Interviewer: The target is 3-dehydroquinate dehydratase, with this sequence: MTAPTTAPIPILFLNGPNANLYGLDPSGTYGSESFPALQARCERHAESIGVALDFRQSNHEGVLVDWIQEGRGTKAGLVINAAGLTYSSVPILDALLAFPGPIIETHMSNIWKREPFRHHSYVSRAATGVIAGLGGLGYALAITAVATLVREGGK

The starting minibinder is: MTEEELQKLVKAILDILVAILRGYAEKMHKGEITEKEMKDFLRTLTAAMQVMRLYARPEIYDKYLKKFEKIMEKGLS

In silico complex, binder last:
Amino acid sequence: MTAPTTAPIPILFLNGPNANLYGLDPSGTYGSESFPALQARCERHAESIGVALDFRQSNHEGVLVDWIQEGRGTKAGLVINAAGLTYSSVPILDALLAFPGPIIETHMSNIWKREPFRHHSYVSRAATGVIAGLGGLGYALAITAVATLVREGGK
Amino acid sequence: MTEEELQKLVKAILDILVAILRGYAEKMHKGEITEKEMKDFLRTLTAAMQVMRLYARPEIYDKYLKKFEKIMEKGLS
């Protein structure tokens, strides 16, 4: 049997501080979908479009930096919601600038409707594009976007 | 310019952006969206969210956010 089979695109999806708390306050800023439910939605979506999704969360800046570095040899693309670290982390920015594939920045909320200090993303200096204010749909869109960029950018 | 005049213009601009996003979402649904088109889609979506943030009063914001959510659900299905 010689029919070609395309291996799934390996995508790293990183979630920063407090993302594990999504859905624990139904009236909260980040919607009612729990983080485990959000992860499951993302994994189903990734599978449907030929993506091997590696979905991680940490409250620790250094852990996120280490994971970005780990991805340099193993992942074709990266999605990141750096959460509060978005607006302050030079270490995450520097790690992202060293990542060779496309990067999509995402946020559950519309950060532009929130406090002024949320308007200056360090992550955006490394990201190809940003998706904010669409909750879990935004996460699914980010996976599709980065996969598209990987498939096209290999040319 | 009056607030009512502004909101009329905001709706007109958002209707144009909705039409553009529907076009890209159709390509996304079919698996036919290119890298250039994906980048243009992301830029268009960002522009729409900024127009809503800067100019739309709350009921207009909520109306168009629901429209964008439906467009994305279809594009991602």

All structures and binding outcomes here are computed, not measured.

The first variant changes E to G at position 35 of the binder. What happens?

Designer: E35, in the binder's second helix, rests against the target's L149 and E152 and hydrogen-bonds to the backbone of its G153. Predicted affinity rises sharply with glycine, and this becomes the baseline. G35 only grazes target T148, L149 and E152, while binder L42 shifts from target A145 to L141. Removing an acidic side chain beside E152 may relieve repulsion or crowding.

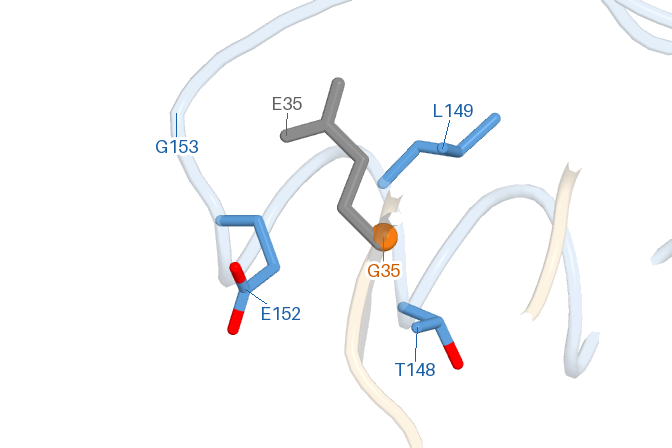
E to G at position 35, with the old side chain gray, the new residue orange, and target T148, L149, E152 and G153 blue. Throughout, dashed lines are the polar contacts of just the one model drawn; the description keeps to bonds found in a majority of the models.

Interviewer: What about E to S at position 69 with M to V at position 72?

Designer: Both sit in the third helix, where E69 lies against target L137 and M72 skims target L134, L137 and L141. The pair is predicted to boost binding and joins the baseline. S69 makes little contact, but V72 settles against L137 and L141. A compact hydrophobic group may suit these leucines, though either mutation could be responsible.

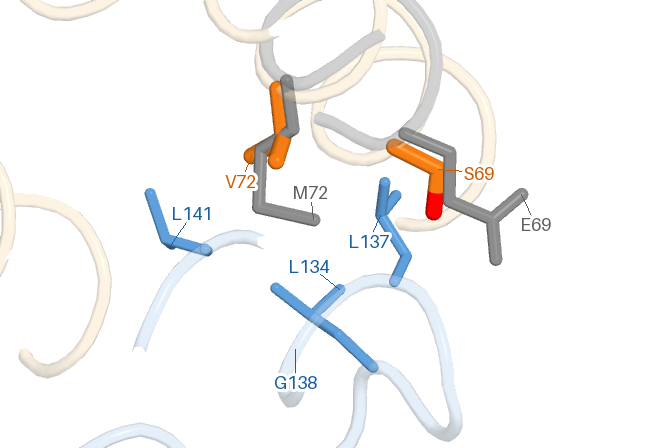
E to S at position 69 and M to V at position 72, with target L134, L137 and L141.

Interviewer: And T to V at position 46?

Designer: T46, in the second helix, touches target W112 and hydrogen-bonds to the backbone of target V130. Valine is expected to hurt badly, so threonine stays. No reliable bound structure emerges. The two side chains are nearly the same size, which points to the lost hydroxyl and its hydrogen bond.

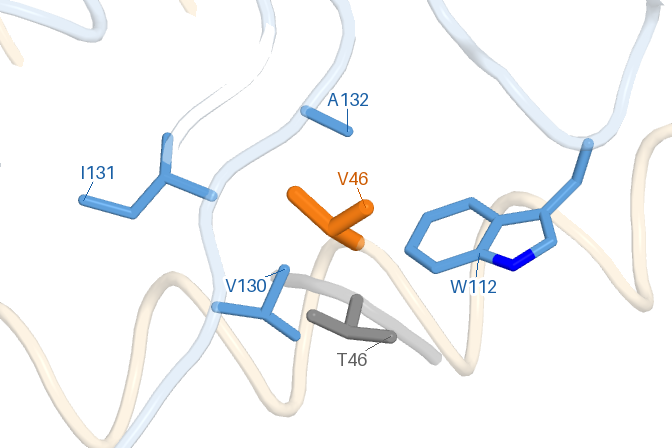
T to V at position 46, overlaid on the baseline pose, with target W112 and V130.

Interviewer: How does L to M at position 42 fare with R to L at position 53?

Designer: In the second helix, L42 contacts target I131 and L141. R53 lies along target W112 and K113, hydrogen-bonding to the W112 backbone. Predicted affinity is about level, and the baseline stands. M42 reaches target I104, G129, I131 and A145, while L53 keeps both neighbors without the hydrogen bond. That bond may matter little, or the changes may cancel.

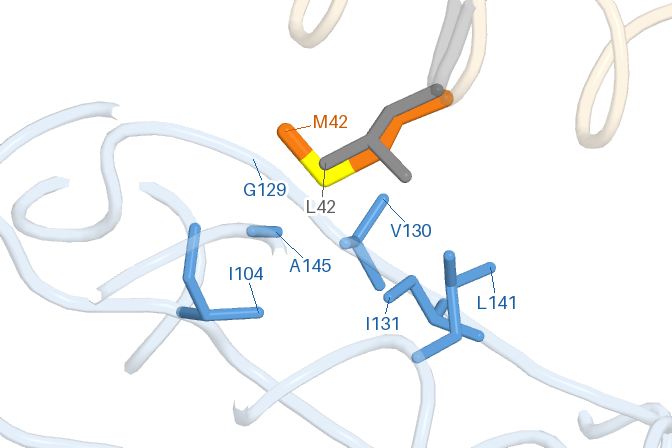
L to M at position 42, with target I104, G129, I131, L141 and A145.

Interviewer: What does M to S at position 38 do?

Designer: M38 extends from the second helix onto T144, A145 and T148 of a target helix. Predicted affinity falls steeply, and the mutation is dropped. The binder cannot be placed with confidence. Serine is probably too small and polar to cover that surface.

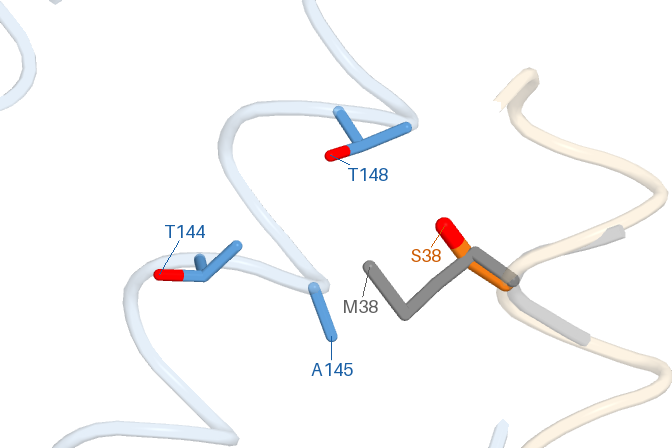
M to S at position 38, overlaid on the baseline pose, with target T144, A145 and T148.

Interviewer: And M to L at position 38?

Designer: It replaces the same methionine on the same patch, and it underperforms in silico, though less severely. M38 stays. Leucine keeps target A145 and T148 but trades T144 for L149. Hydrophobicity seems to be only part of the need, with the flexible, unbranched methionine fitting better.

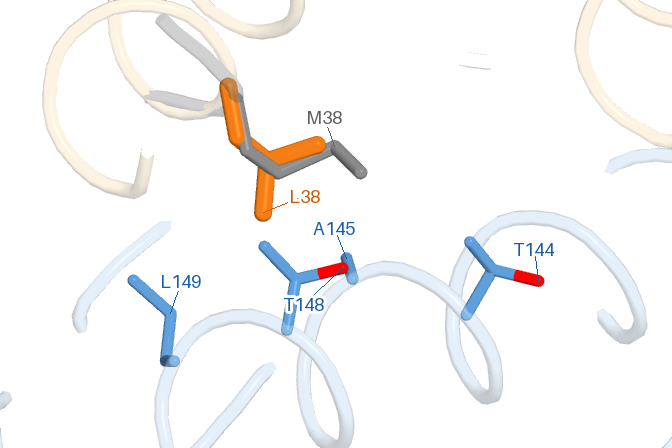
M to L at position 38, with target T144, A145, T148 and L149.

Interviewer: Suppose M to L at position 38 comes with M to Y at position 49.

Designer: M38 covers that target helix, while M49, further along the second helix, contacts the target's loop residues N110 and G133. This pair is predicted to diminish binding and is not kept. L38 sits as before, and Y49 meets target G133 and L134, leaving N110. The leucine alone could account for the loss, and tyrosine does not rescue it.

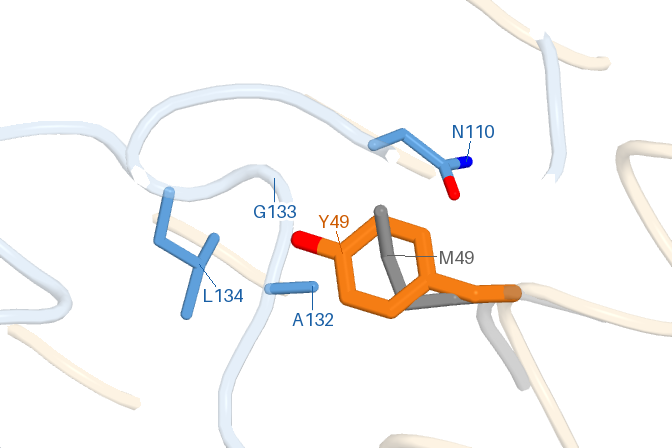
M to Y at position 49, with target N110, G133 and L134.

Interviewer: What about L to F at position 42?

Designer: L42 sits against target I131 and L141. Phenylalanine is predicted to be very harmful, so leucine remains. The ring touches target I104, T128, G129, I131 and A145, so the contacts alone don't explain the loss. Since the methionine variant is tolerated, rigid bulk may be the problem.

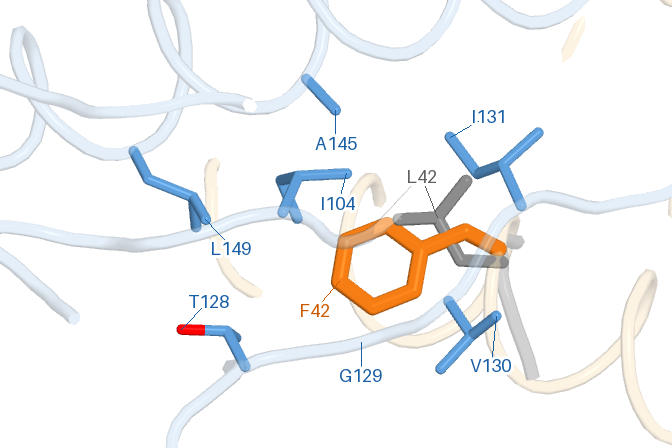
L to F at position 42, with target I104, T128, G129, I131 and A145.

Interviewer: Take T to I at position 44 with Y to K at position 61.

Designer: T44, in the second helix, has no consistent target partner. Y61, in the third, hydrogen-bonds to target N110 and leans on target K113. The pair is predicted to be harmless, without earning a place in the baseline. Neither new residue holds a target contact, while binder M49 picks up target L134. The tyrosine's interactions appear dispensable here.

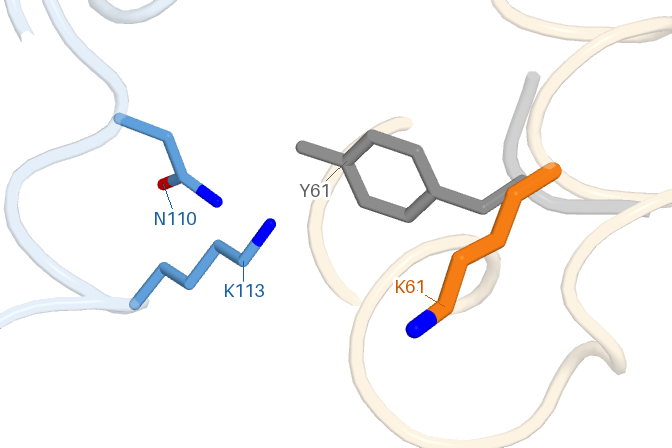
Y to K at position 61, with target N110 and K113.

Interviewer: What comes of Q to V at position 50 with R to G at position 53?

Designer: Q50 and R53 both meet target W112 from the second helix, and R53 also bonds to its backbone and touches target K113. The variant greatly outperforms the baseline in silico and replaces it. G53 makes only faint contact, but binder M49, V50 and L54 now gather around W112, and the M49 backbone hydrogen-bonds to target N110. Losing the long arginine may let the helix approach more closely, although the two mutations are not separated.

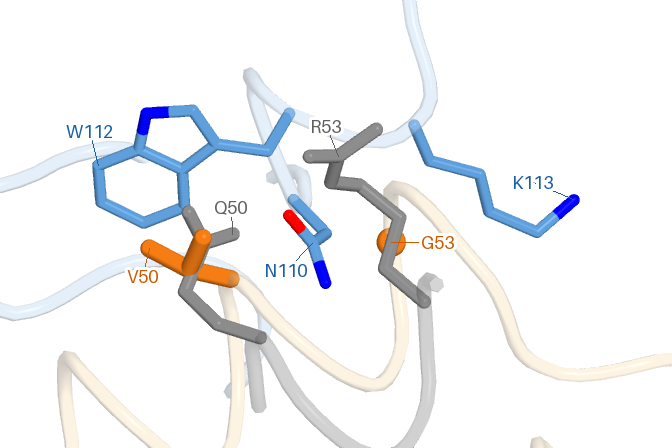
Q to V at position 50 and R to G at position 53, with target N110, W112 and K113.

Interviewer: How about L to Q at position 45 with L to S at position 65?

Designer: Binder L45, in the second helix, presses on target L134, and L65, in the third, brushes target G133 and L134. Predicted affinity falls a long way, so both leucines stay. There is no trustworthy pose to inspect. Polar replacements could weaken the covering of L134 or the binder's own core.

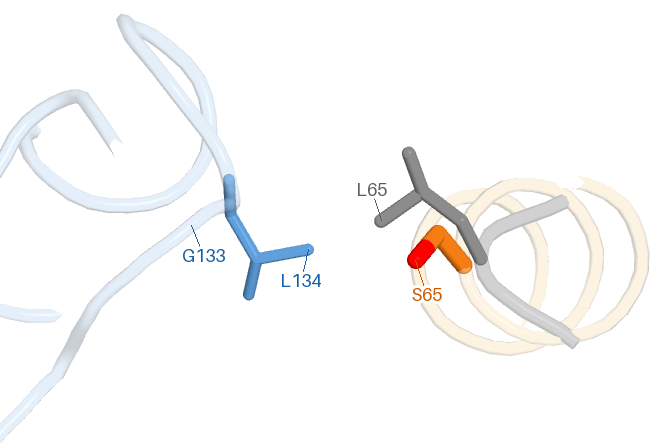
L to S at position 65, overlaid on the baseline pose, with target G133 and L134.

Interviewer: And F to L at position 41 with L to K at position 45?

Designer: One turn apart on the second helix, F41 covers target L141 and L45 covers target L134. The combination is expected to hurt greatly and is discarded. Its placement on the target is uncertain. Burying a charge against L134 is a plausible cost, but losing the aromatic ring may also count.

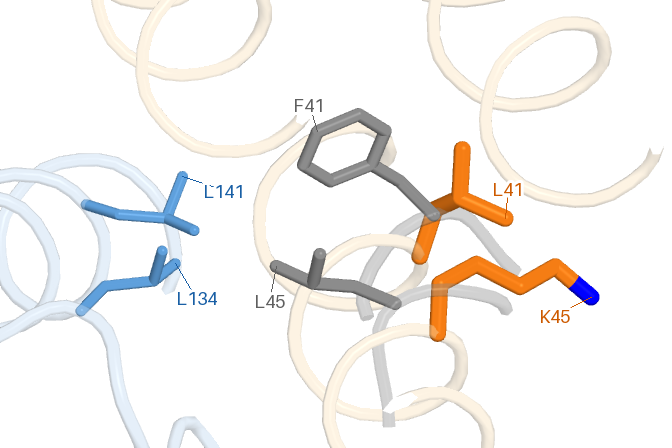
F to L at position 41 and L to K at position 45, overlaid on the baseline pose, with target L134 and L141.

Interviewer: What happens with V to Q at position 50 and L to I at position 54?

Designer: V50 and L54 both rest on target W112. Predicted binding hardly moves, and the baseline is unchanged. Q50 still contacts the tryptophan, whereas I54 only grazes it. Valine therefore looks inessential, which hints that glycine at position 53 matters more to the earlier gain.

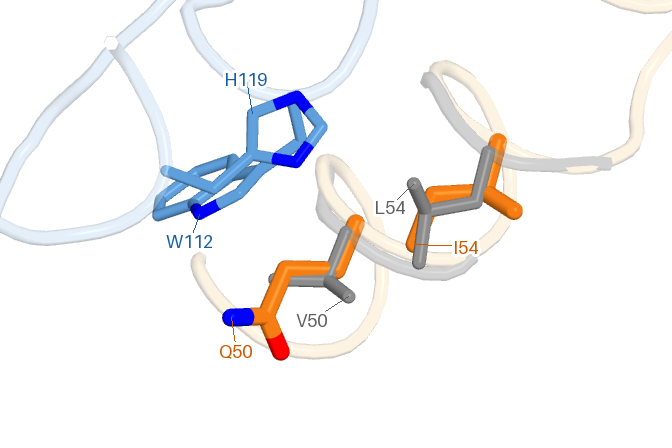
V to Q at position 50 and L to I at position 54, with target W112 and H119.

Interviewer: Consider L to M at position 45 with T to W at position 46.

Designer: L45 contacts target L134, while T46 touches target W112 and bonds to the target's V130 backbone. This variant underperforms severely in silico and is set aside, with no dependable complex modelled. Tryptophan removes the hydroxyl and adds considerable bulk, making it the likelier cause, but methionine's share is unknown.

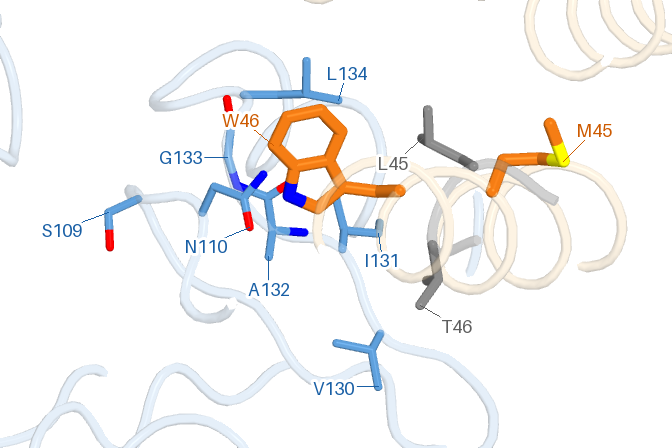
L to M at position 45 and T to W at position 46, overlaid on the baseline pose, with target N110, V130, I131 and L134.

Interviewer: What about V to Q at position 50 with L to E at position 54?

Designer: These again replace two hydrophobic neighbors of target W112. The pair is predicted to diminish binding sharply, so V50 and L54 remain. The bound arrangement is unresolved. Because glutamine is tolerated alongside isoleucine, suspicion falls on glutamate, whose charge may be costly beside the tryptophan ring.

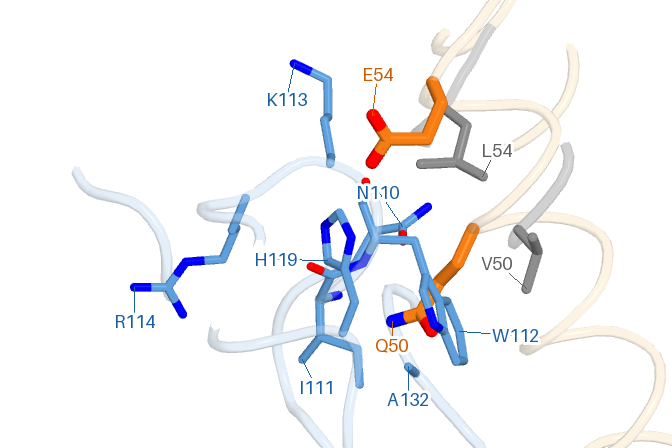
V to Q at position 50 and L to E at position 54, overlaid on the baseline pose, with target W112, K113 and H119.

Interviewer: And M to L at position 49?

Designer: M49 touches target N110, W112 and G133, and its backbone hydrogen-bonds to N110. Leucine is predicted to be neutral, and the baseline keeps methionine. L49 retains the hydrogen bond but loses the packing, suggesting that those side-chain contacts contribute little.

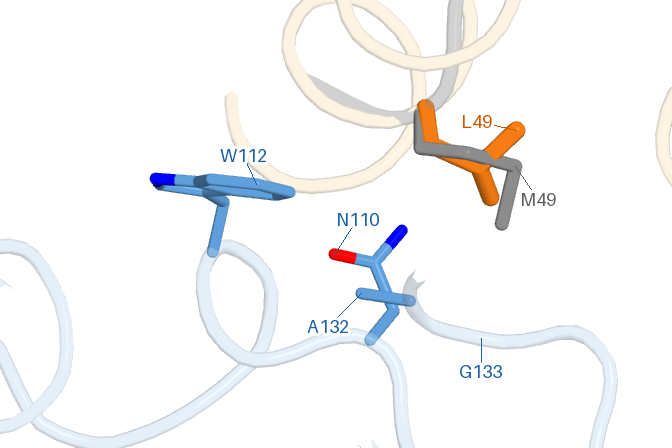
M to L at position 49, with target N110, W112 and G133.

Interviewer: How does L to V at position 42 do with L to V at position 54?

Designer: L42 meets target I131 and L141, and L54 meets target W112. The variant performs about equally in silico and is not carried forward. V42 contacts target G129 and I131, V54 skims W112, and binder R43 gains a hydrogen bond to the backbone of target T128. Smaller hydrophobic residues seem acceptable, perhaps with compensation from that bond.

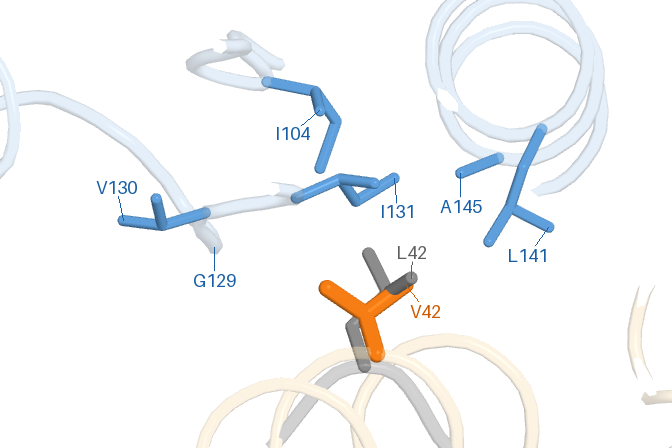
L to V at position 42, with target G129, I131 and L141.

Interviewer: What of F to D at position 41 with E to R at position 73?

Designer: F41 lies on target L141, and E73, in the third helix, on target L137. Together the mutations are predicted to be highly harmful, and neither is kept. No convincing pose results. Aspartate would put a charge against a hydrophobic surface, a likely penalty, though the charge reversal at position 73 could contribute.

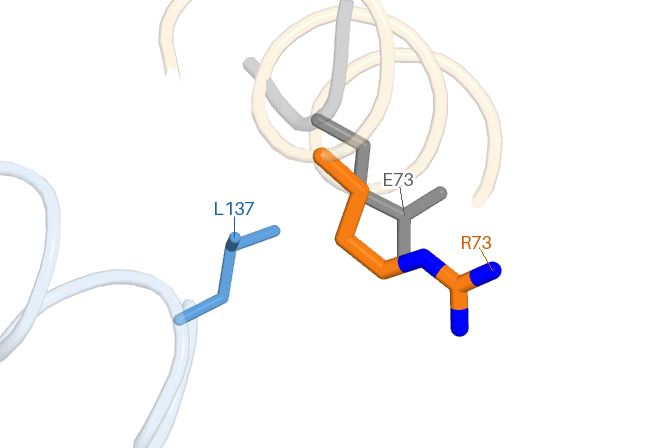
E to R at position 73, overlaid on the baseline pose, with target L137.

Interviewer: And M to Y at position 38 with G to L at position 53?

Designer: M38 covers target T144, A145 and T148, while G53 lightly touches target N110, W112 and K113. Predicted affinity falls heavily, leaving the baseline in place. The binder's position is too uncertain to read contacts. Tyrosine may crowd the target helix, and leucine may obstruct the close approach to W112.

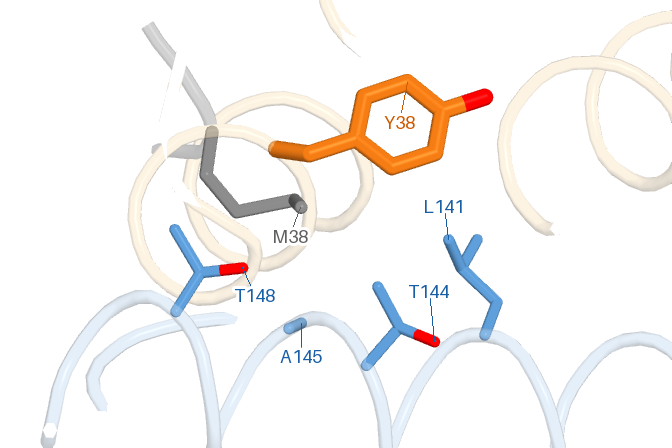
M to Y at position 38, overlaid on the baseline pose, with target T144, A145 and T148.

Interviewer: Which design comes out best overall?

Designer: The one combining E to G at position 35, Q to V at position 50, R to G at position 53, E to S at position 69 and M to V at position 72. It far outperforms the start in silico, with a confidently predicted interface.

Its sequence is: MTEEELQKLVKAILDILVAILRGYAEKMHKGEITGKEMKDFLRTLTAAMVVMGLYARPEIYDKYLKKFSKIVEKGLS

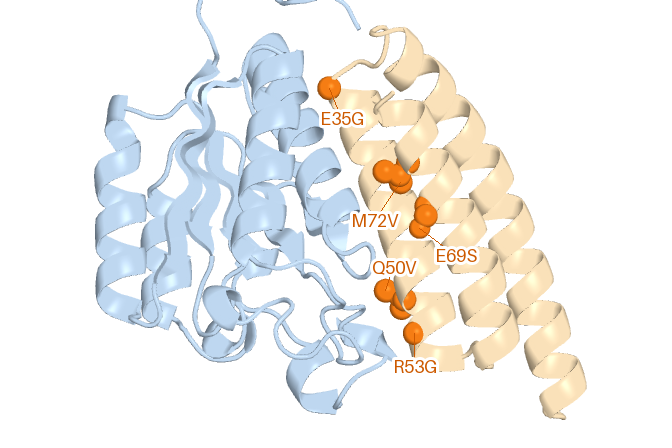
The final complex, with the target pale blue, the binder pale orange and side chains that differ from the start as orange spheres.

Interviewer: What does this target want from a binder?

Designer: The predictions favor a mostly hydrophobic face along the binder's second helix. That means methionine at 38 against target T144, A145 and T148, a non-aromatic hydrophobic residue at 42 against target I131, and F41 and L45 over target L141 and L134, although those two are changed only in paired mutations. Within that face, T46 supplies a hydroxyl for the target's V130 backbone. From the third helix, V72 and L76 extend the cover over target L141.

They also favor leaving room, with glycine at 35 and probably at 53, and a hydrophobic residue at 54 beside target W112. Binder positions 44, 49, 50 and 61 accept some variation. The predictions argue against serine or leucine at 38, phenylalanine at 42 and losing the hydroxyl at 46, and, on the evidence of paired mutations, against polar or charged side chains at 41, 45 and 54.